Minibinder design against a Paenibacillus cell wall-associated hydrolase

The target is a cell wall-associated hydrolase (invasion-associated protein) from Paenibacillus, possibly just one domain of it. Its site is made largely of loops, with help from helices and strands.

Target sequence: MTHTSKKLWMGVCFTMTLAFGAGSLVIGPDTTHAASVSTADQIISTGSQFMGVRYQHGAPAGNTSSFDCSSFTQYVFGQNGIKLPRSSRQQSTVGTFVPRSQLQKGDLVFFYSPIHHVAIYMGDGKILHTFGKGGVTITDLNSGWWSSHYTTARRVL

Starting binder, 89 residues: QQQDDDDDDEADRREFEELLRDLMRVLSRNLGLSRRERRRFERLMRRAYRRRGLGRVLEMMGEFAELADRDRSRSTVAEIERRLRAAAA

This is the structural model for those sequences.
Amino acid sequence: MTHTSKKLWMGVCFTMTLAFGAGSLVIGPDTTHAASVSTADQIISTGSQFMGVRYQHGAPAGNTSSFDCSSFTQYVFGQNGIKLPRSSRQQSTVGTFVPRSQLQKGDLVFFYSPIHHVAIYMGDGKILHTFGKGGVTITDLNSGWWSSHYTTARRVL
Amino acid sequence: QQQDDDDDDEADRREFEELLRDLMRVLSRNLGLSRRERRRFERLMRRAYRRRGLGRVLEMMGEFAELADRDRSRSTVAEIERRLRAAAA
Repeated sequence: MTHTSKKLWMGVCFTMTLAFGAGSLVIGPDTTHAASVSTADQIISTGSQFMGVRYQHGAPAGNTSSFDCSSFTQYVFGQNGIKLPRSSRQQSTVGTFVPRSQLQKGDLVFFYSPIHHVAIYMGDGKILHTFGKGGVTITDLNSGWWSSHYTTARRVL
Repeated sequence: QQQDDDDDDEADRREFEELLRDLMRVLSRNLGLSRRERRRFERLMRRAYRRRGLGRVLEMMGEFAELADRDRSRSTVAEIERRLRAAAA
């Protein structure tokens, strides 16, 4: 399953890279110049650069050699012009509430009650986050542990 | 002030125990834990909680649930136990 997550992400990245190589010009006109989807794509791209970076509870803000769940989101969004507070609980109060059925790429999703974890929604039922030994990784939101402990989501874009 | 701190510790303890129950249900279902294995995991998880706190243990719970979902073999039981012993040390 760990190999499946990395394989899926690598496959997605590899596929997207090939698509960009073959169809970059075609894709550009299909999106609006001011679309929040474009910012959301930048956020996912930024976060994906850190795949496998180790987890460190309490990692300093701005550190890129290790992250905790909320320092990861804080760094990634900050690199894209969106300031987030340091903790996952604080992050859960910013932006606008999003019902789970209305999740869009770039939304922040939060877990546990009270909140102790945050991830970035990637679309297609996947989240980009870091929570443990595997470092920054992609996880299925809609089955298993994370589905059962989902709490809320916020849109900050 | 002291009463607020005690309430927070108790609330954290209750949350931990609920999540531990949830985790053991997942691990038992996916890995076929014996009663002895379940009790050992619970004991090690409680020690890890005392040593590391709720935040660190939540990280481990997510890891173990994902491991058990992805690889339901007996080697996963051994790997989880190894990680638990390290955290409880």

The target's loops present Tyr55, His57, Tyr112 to Pro114 and Phe131 to Gly134; its strands, His116 and Thr139; and its helices, Trp145, Trp146 and His149. All structures and binding changes here are computed from predicted interfaces, not measured. Each variant mutates the best binder so far, the incumbent, and is compared with it.

Glu63Asn, in helix 3, is far inferior by the score. Glutamate lies against the target's Phe131, Gly132 and Lys133 and hydrogen-bonds to the Lys133 backbone. Asparagine only grazes Phe131, and the binder shifts, suggesting that the shorter side chain cannot span this loop.

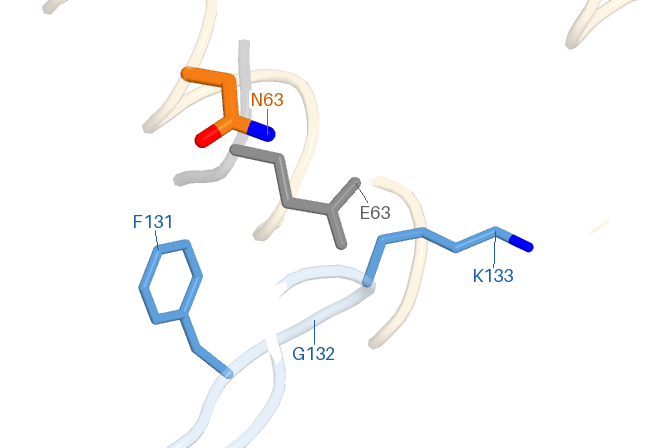
Glu63Asn beside the target's Phe131, Gly132 and Lys133, with the old side chain gray, the new one orange and target residues blue. Here and below, any dashes link polar atoms that lie close in one sampled model; the text counts only contacts that most of the models share.

Arg83Glu, in helix 4, is superior by the score and becomes the incumbent. Arginine puts a positive charge near the target's Lys133, whereas glutamate forms a salt bridge with it. Turning repulsion into attraction probably outweighs the loss of binder Glu66's hydrogen bond to target Thr139.

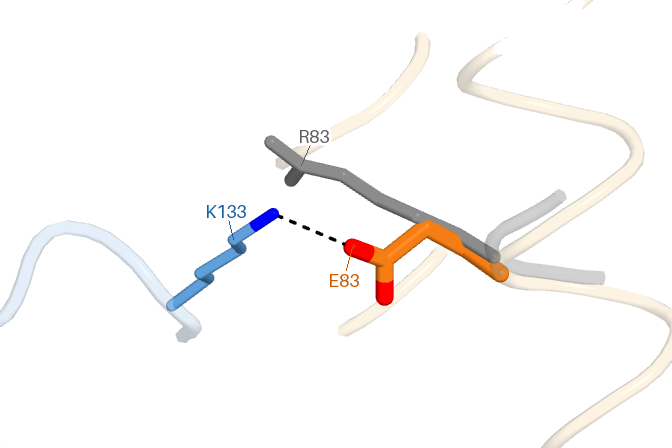
Arg83Glu beside the target's Lys133.

Arg82Ala leaves the score about level, and the incumbent stays. This helix 4 arginine also sits near the target's Lys133, while alanine makes no lasting contact. Removing this like charge apparently achieves little.

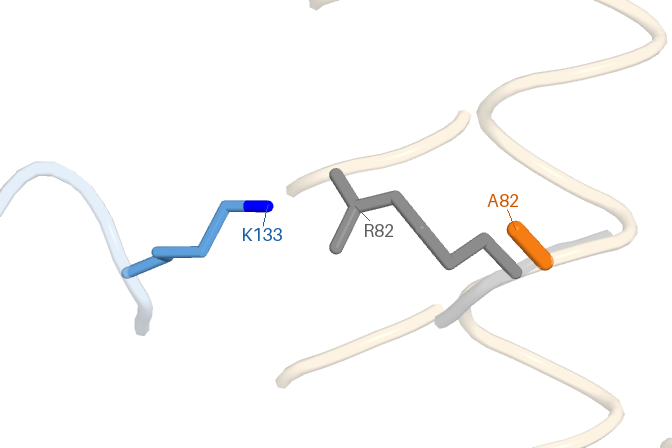
Arg82Ala beside the target's Lys133.

Glu63Thr/Glu66Pro is far inferior. In the incumbent, these helix 3 glutamates cover the target's Phe131 to Lys133 loop, and Glu66 hydrogen-bonds to target Trp146. The variant cannot be placed reliably on the target. Proline may disrupt the helix and threonine may be too short, but their effects are not separated.

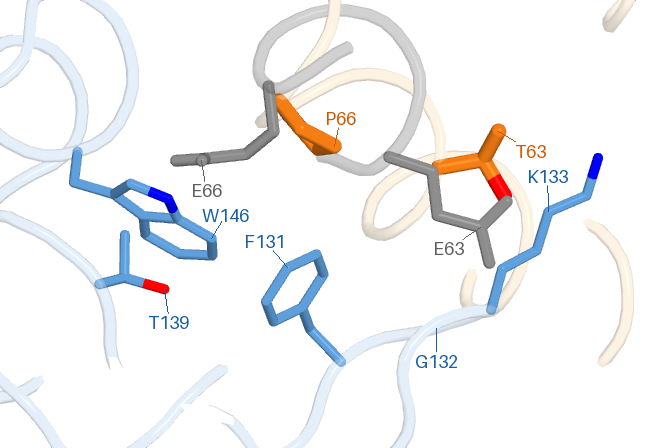
Glu63Thr/Glu66Pro with the target's Phe131 to Lys133, Thr139 and Trp146.

With Arg70Asn, in helix 3, the binder is far inferior by the score. Neither side chain touches the target consistently. Elsewhere, binder Glu59 gains a hydrogen bond to target Tyr55, and binder Asp22 stops resting against target Trp145. The contacts do not readily explain so large a drop.

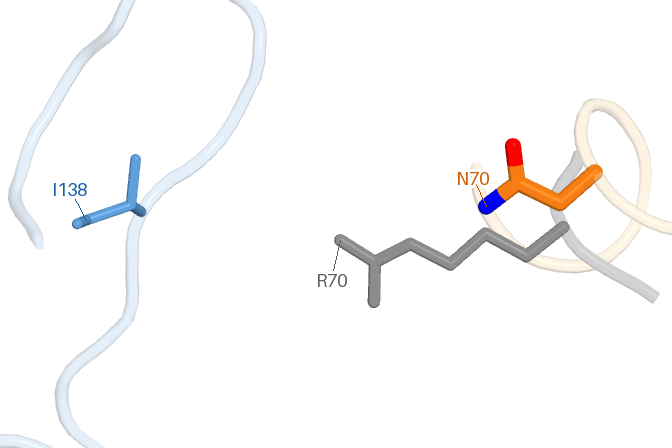
Arg70Asn with the target's Ile138.

Glu59Ser/Glu63Phe, both in helix 3, proves superior and takes over as incumbent. Glu59 lies against the target's Tyr55 and Phe131; serine keeps the Tyr55 contact and hydrogen-bonds to the target's Gly132 backbone. Phe63 gives up glutamate's backbone hydrogen bond but still covers target Phe131 to Lys133. A flat ring plausibly suits this aromatic and glycine surface, though the gain belongs to the pair.

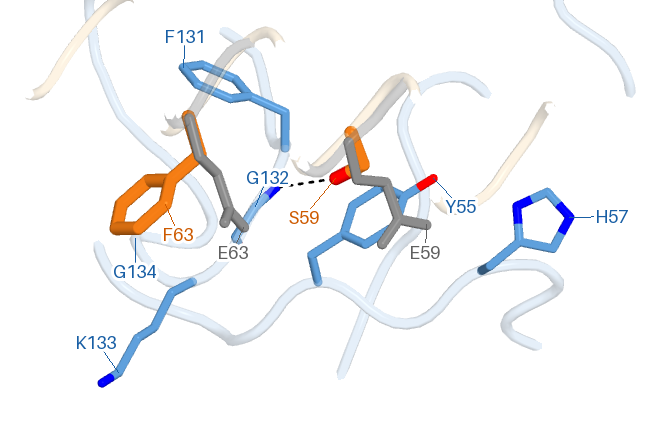
Glu59Ser/Glu63Phe with the target's Tyr55, His57 and Phe131 to Gly134.

The score rates Glu83Ala far inferior. Alanine loses both the packing and the salt bridge with the target's Lys133, and binder Ser59 loses its backbone partner. Since arginine and alanine both trail glutamate, the negative charge itself appears valuable.

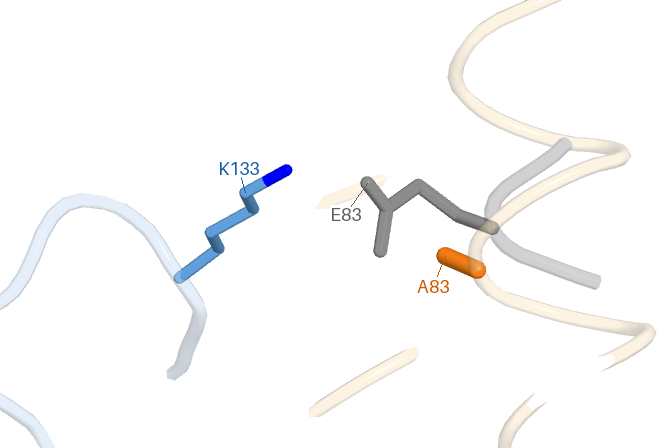
Glu83Ala beside the target's Lys133.

Ala65Val, in helix 3, comes out far inferior. Both residues sit against the target's Trp145, but with valine, binder Asp22 leaves that ring and binder Gln-sized Glu15 and Ser59 lose hydrogen bonds. New contacts early in the binder, including a salt bridge from Asp8 to target Arg89, do not compensate. The branched side chain may be too bulky here.

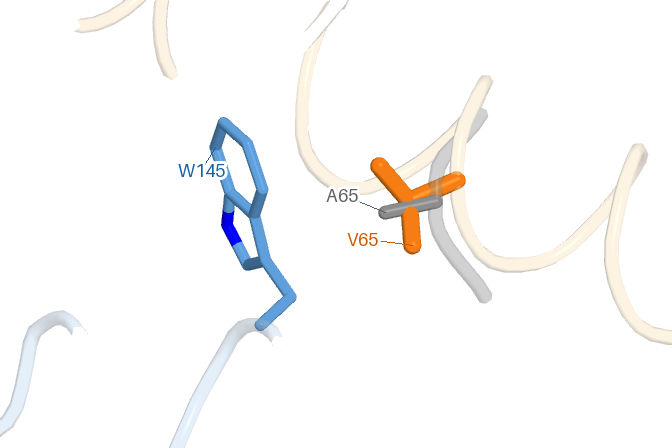
Ala65Val beside the target's Trp145.

Gly55Ser/Ser59Arg, in helix 3, is inferior by the score. Binder position 55 just brushes target His57 either way. Arg59 lies against the target's Tyr55 and Phe131 but lacks serine's bond to Gly132. Binder Phe63 loses target Phe131 and Gly132, and Asp22 loses target Trp145, although Glu66 regains its bond to target Thr139. Arginine may crowd the loop, but neither mutation is isolated.

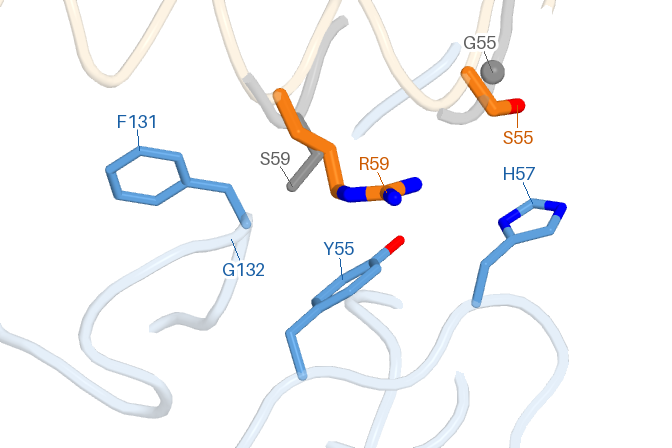
Gly55Ser/Ser59Arg with the target's Tyr55, His57, Phe131 and Gly132.

Phe63Tyr/Asp69Ser scores about even with the incumbent, which is retained. Tyrosine covers the same three target residues as phenylalanine, so either ring seems acceptable. Serine drops a marginal contact between helix 3 and target Gly144, and binder Ser59 loses its hydrogen bond to the target's Gly132.

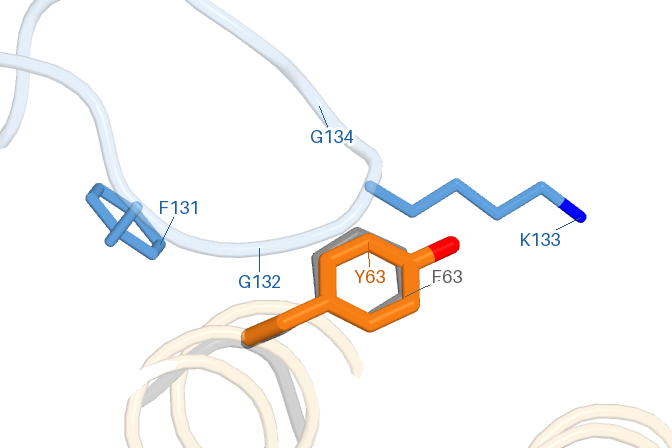
Phe63Tyr with the target's Phe131 to Gly134.

For Leu23Phe/Arg70Met, the result is far inferior. Phenylalanine in helix 1 meets the target's Trp145 as leucine does, but neighboring Asp22 loses both that ring and its hydrogen bond to target His149. Met70, like arginine, makes no stable target contact. Crowding by phenylalanine is possible, yet the earlier Arg70 replacement is costly by itself, so either mutation could be responsible.

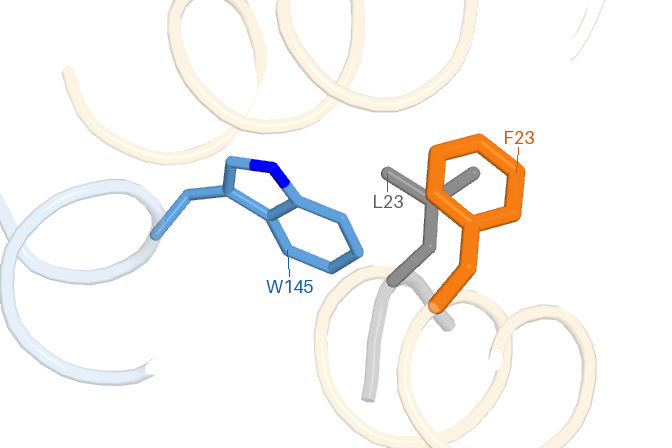
Leu23Phe beside the target's Trp145.

Glu15Gln/Arg56Gln is superior by the score and is carried forward. In helix 1, Glu15 rests on the target's Pro114 and hydrogen-bonds to His116. Glutamine keeps that bond and adds others to the backbone of target Ser113 and Pro114. Its amide can donate to backbone carbonyls, which a carboxylate cannot. Position 56 in helix 3 stays peripheral, grazing target His57 and now Tyr55. Gln15 is the likelier contributor, though it is not tested alone.

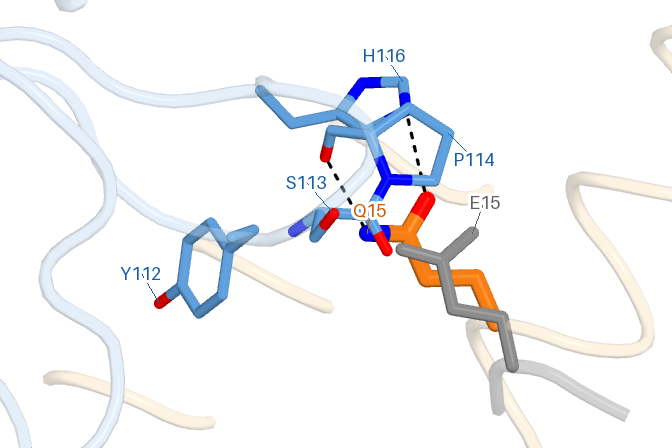
Glu15Gln with the target's Tyr112, Ser113, Pro114 and His116.

Phe63Leu/Glu66Leu yields a far inferior score. Leu63 only skims the target's Phe131 and Lys133, where phenylalanine covers the loop. Glu66 packs against target Phe131, Thr139 and Trp146 and hydrogen-bonds to Trp146, while Leu66 merely brushes Phe131. Hydrophobicity alone seems a poor substitute for shape and a hydrogen-bond acceptor.

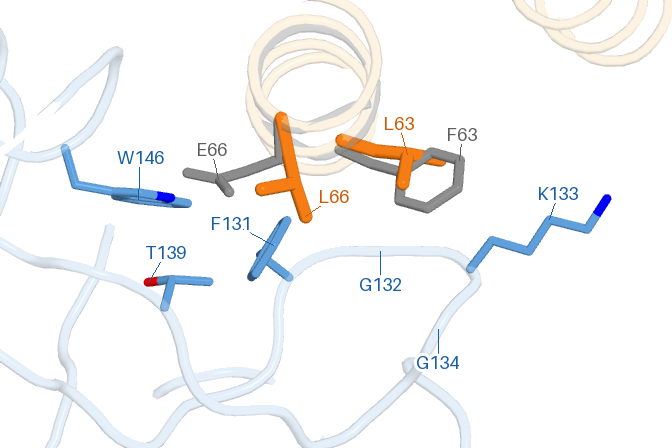
Phe63Leu/Glu66Leu with the target's Phe131 to Gly134, Thr139 and Trp146.

By the score, Gln15Ser/Leu58Lys is far inferior. Serine loses glutamine's hydrogen bonds, apparently for lack of reach. Lys58 in helix 3 keeps leucine's contacts with the target's Tyr112 and His116 and bonds to the His116 backbone, but brings a charge into a spot where a hydrophobic residue fits. The binder shifts, gaining contacts with target Trp145 and Thr139 that do not rescue it. Either mutation may contribute.

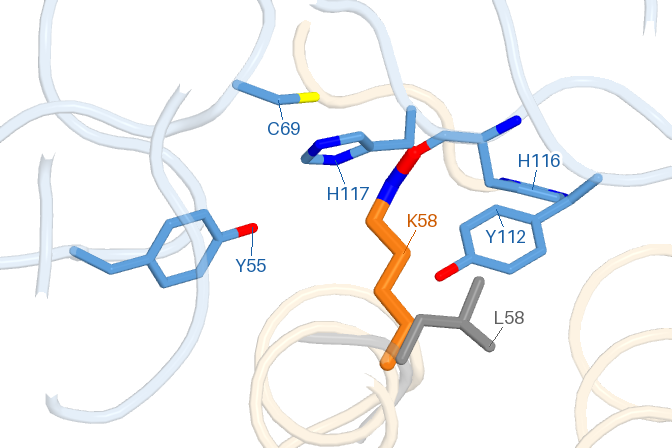
Leu58Lys with the target's Tyr55, Cys69, Tyr112, His116 and His117.

Ser59Asn/Phe63Glu is essentially tied with the incumbent and is not adopted. Asparagine reproduces serine's contacts with the target's Tyr55, Phe131 and Gly132 backbone, and glutamate covers the same loop as phenylalanine. Position 63 therefore need not be aromatic, which hints that the earlier paired gain owes something to position 59.

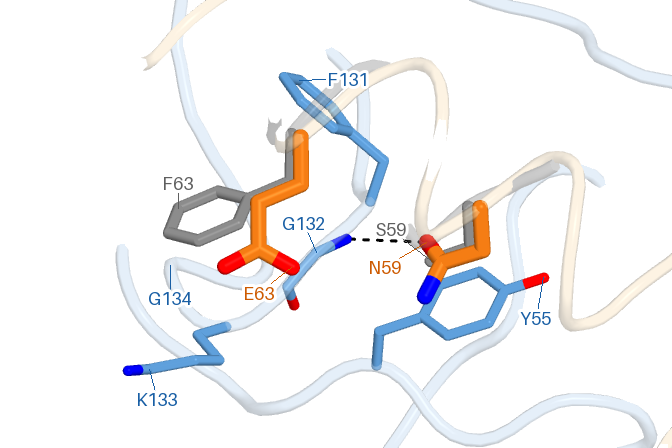
Ser59Asn/Phe63Glu with the target's Tyr55 and Phe131 to Gly134.

The best design overall carries Glu15Gln/Arg56Gln/Glu59Ser/Glu63Phe/Arg83Glu. It is far superior to the start by the score, and its interface is predicted with confidence.

Final binder: QQQDDDDDDEADRRQFEELLRDLMRVLSRNLGLSRRERRRFERLMRRAYRRRGLGQVLSMMGFFAELADRDRSRSTVAEIERELRAAAA

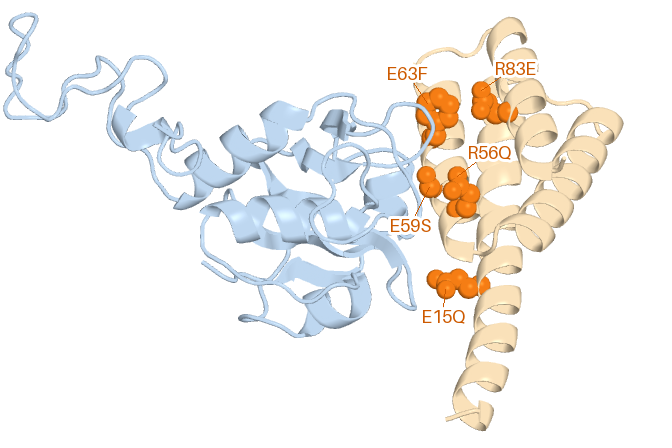
The final complex, with the target pale blue, the binder pale orange and side chains that differ from the start as orange spheres.

The predictions favor an acidic binder residue at 83, facing the target's Lys133. Along the adjoining target loop, they favor a small polar residue at 59, serine or asparagine, that bonds to the Gly132 backbone, and phenylalanine, tyrosine or glutamate at 63. Glutamate at 66 supplies an acceptor for target Trp146, and glutamine at 15 reaches the target's Ser113, Pro114 and His116.

The binder's Leu19, Leu54 and Leu58 provide hydrophobic packing around target Tyr112, His116 and His149, while its Asp22, Leu23, Met61 and Ala65 surround target Trp145. Of these, Leu19, Asp22, Leu54 and Met61 are never mutated, but every variant that loses the Asp22 contact with Trp145 is inferior. The predictions argue against asparagine at 63, valine at 65, loss of the acid at 83, and replacing Arg70, despite its lack of steady target contact. From paired mutations only, they also discourage serine at 15, phenylalanine at 23, lysine at 58, arginine at 59, threonine or leucine at 63, and proline or leucine at 66.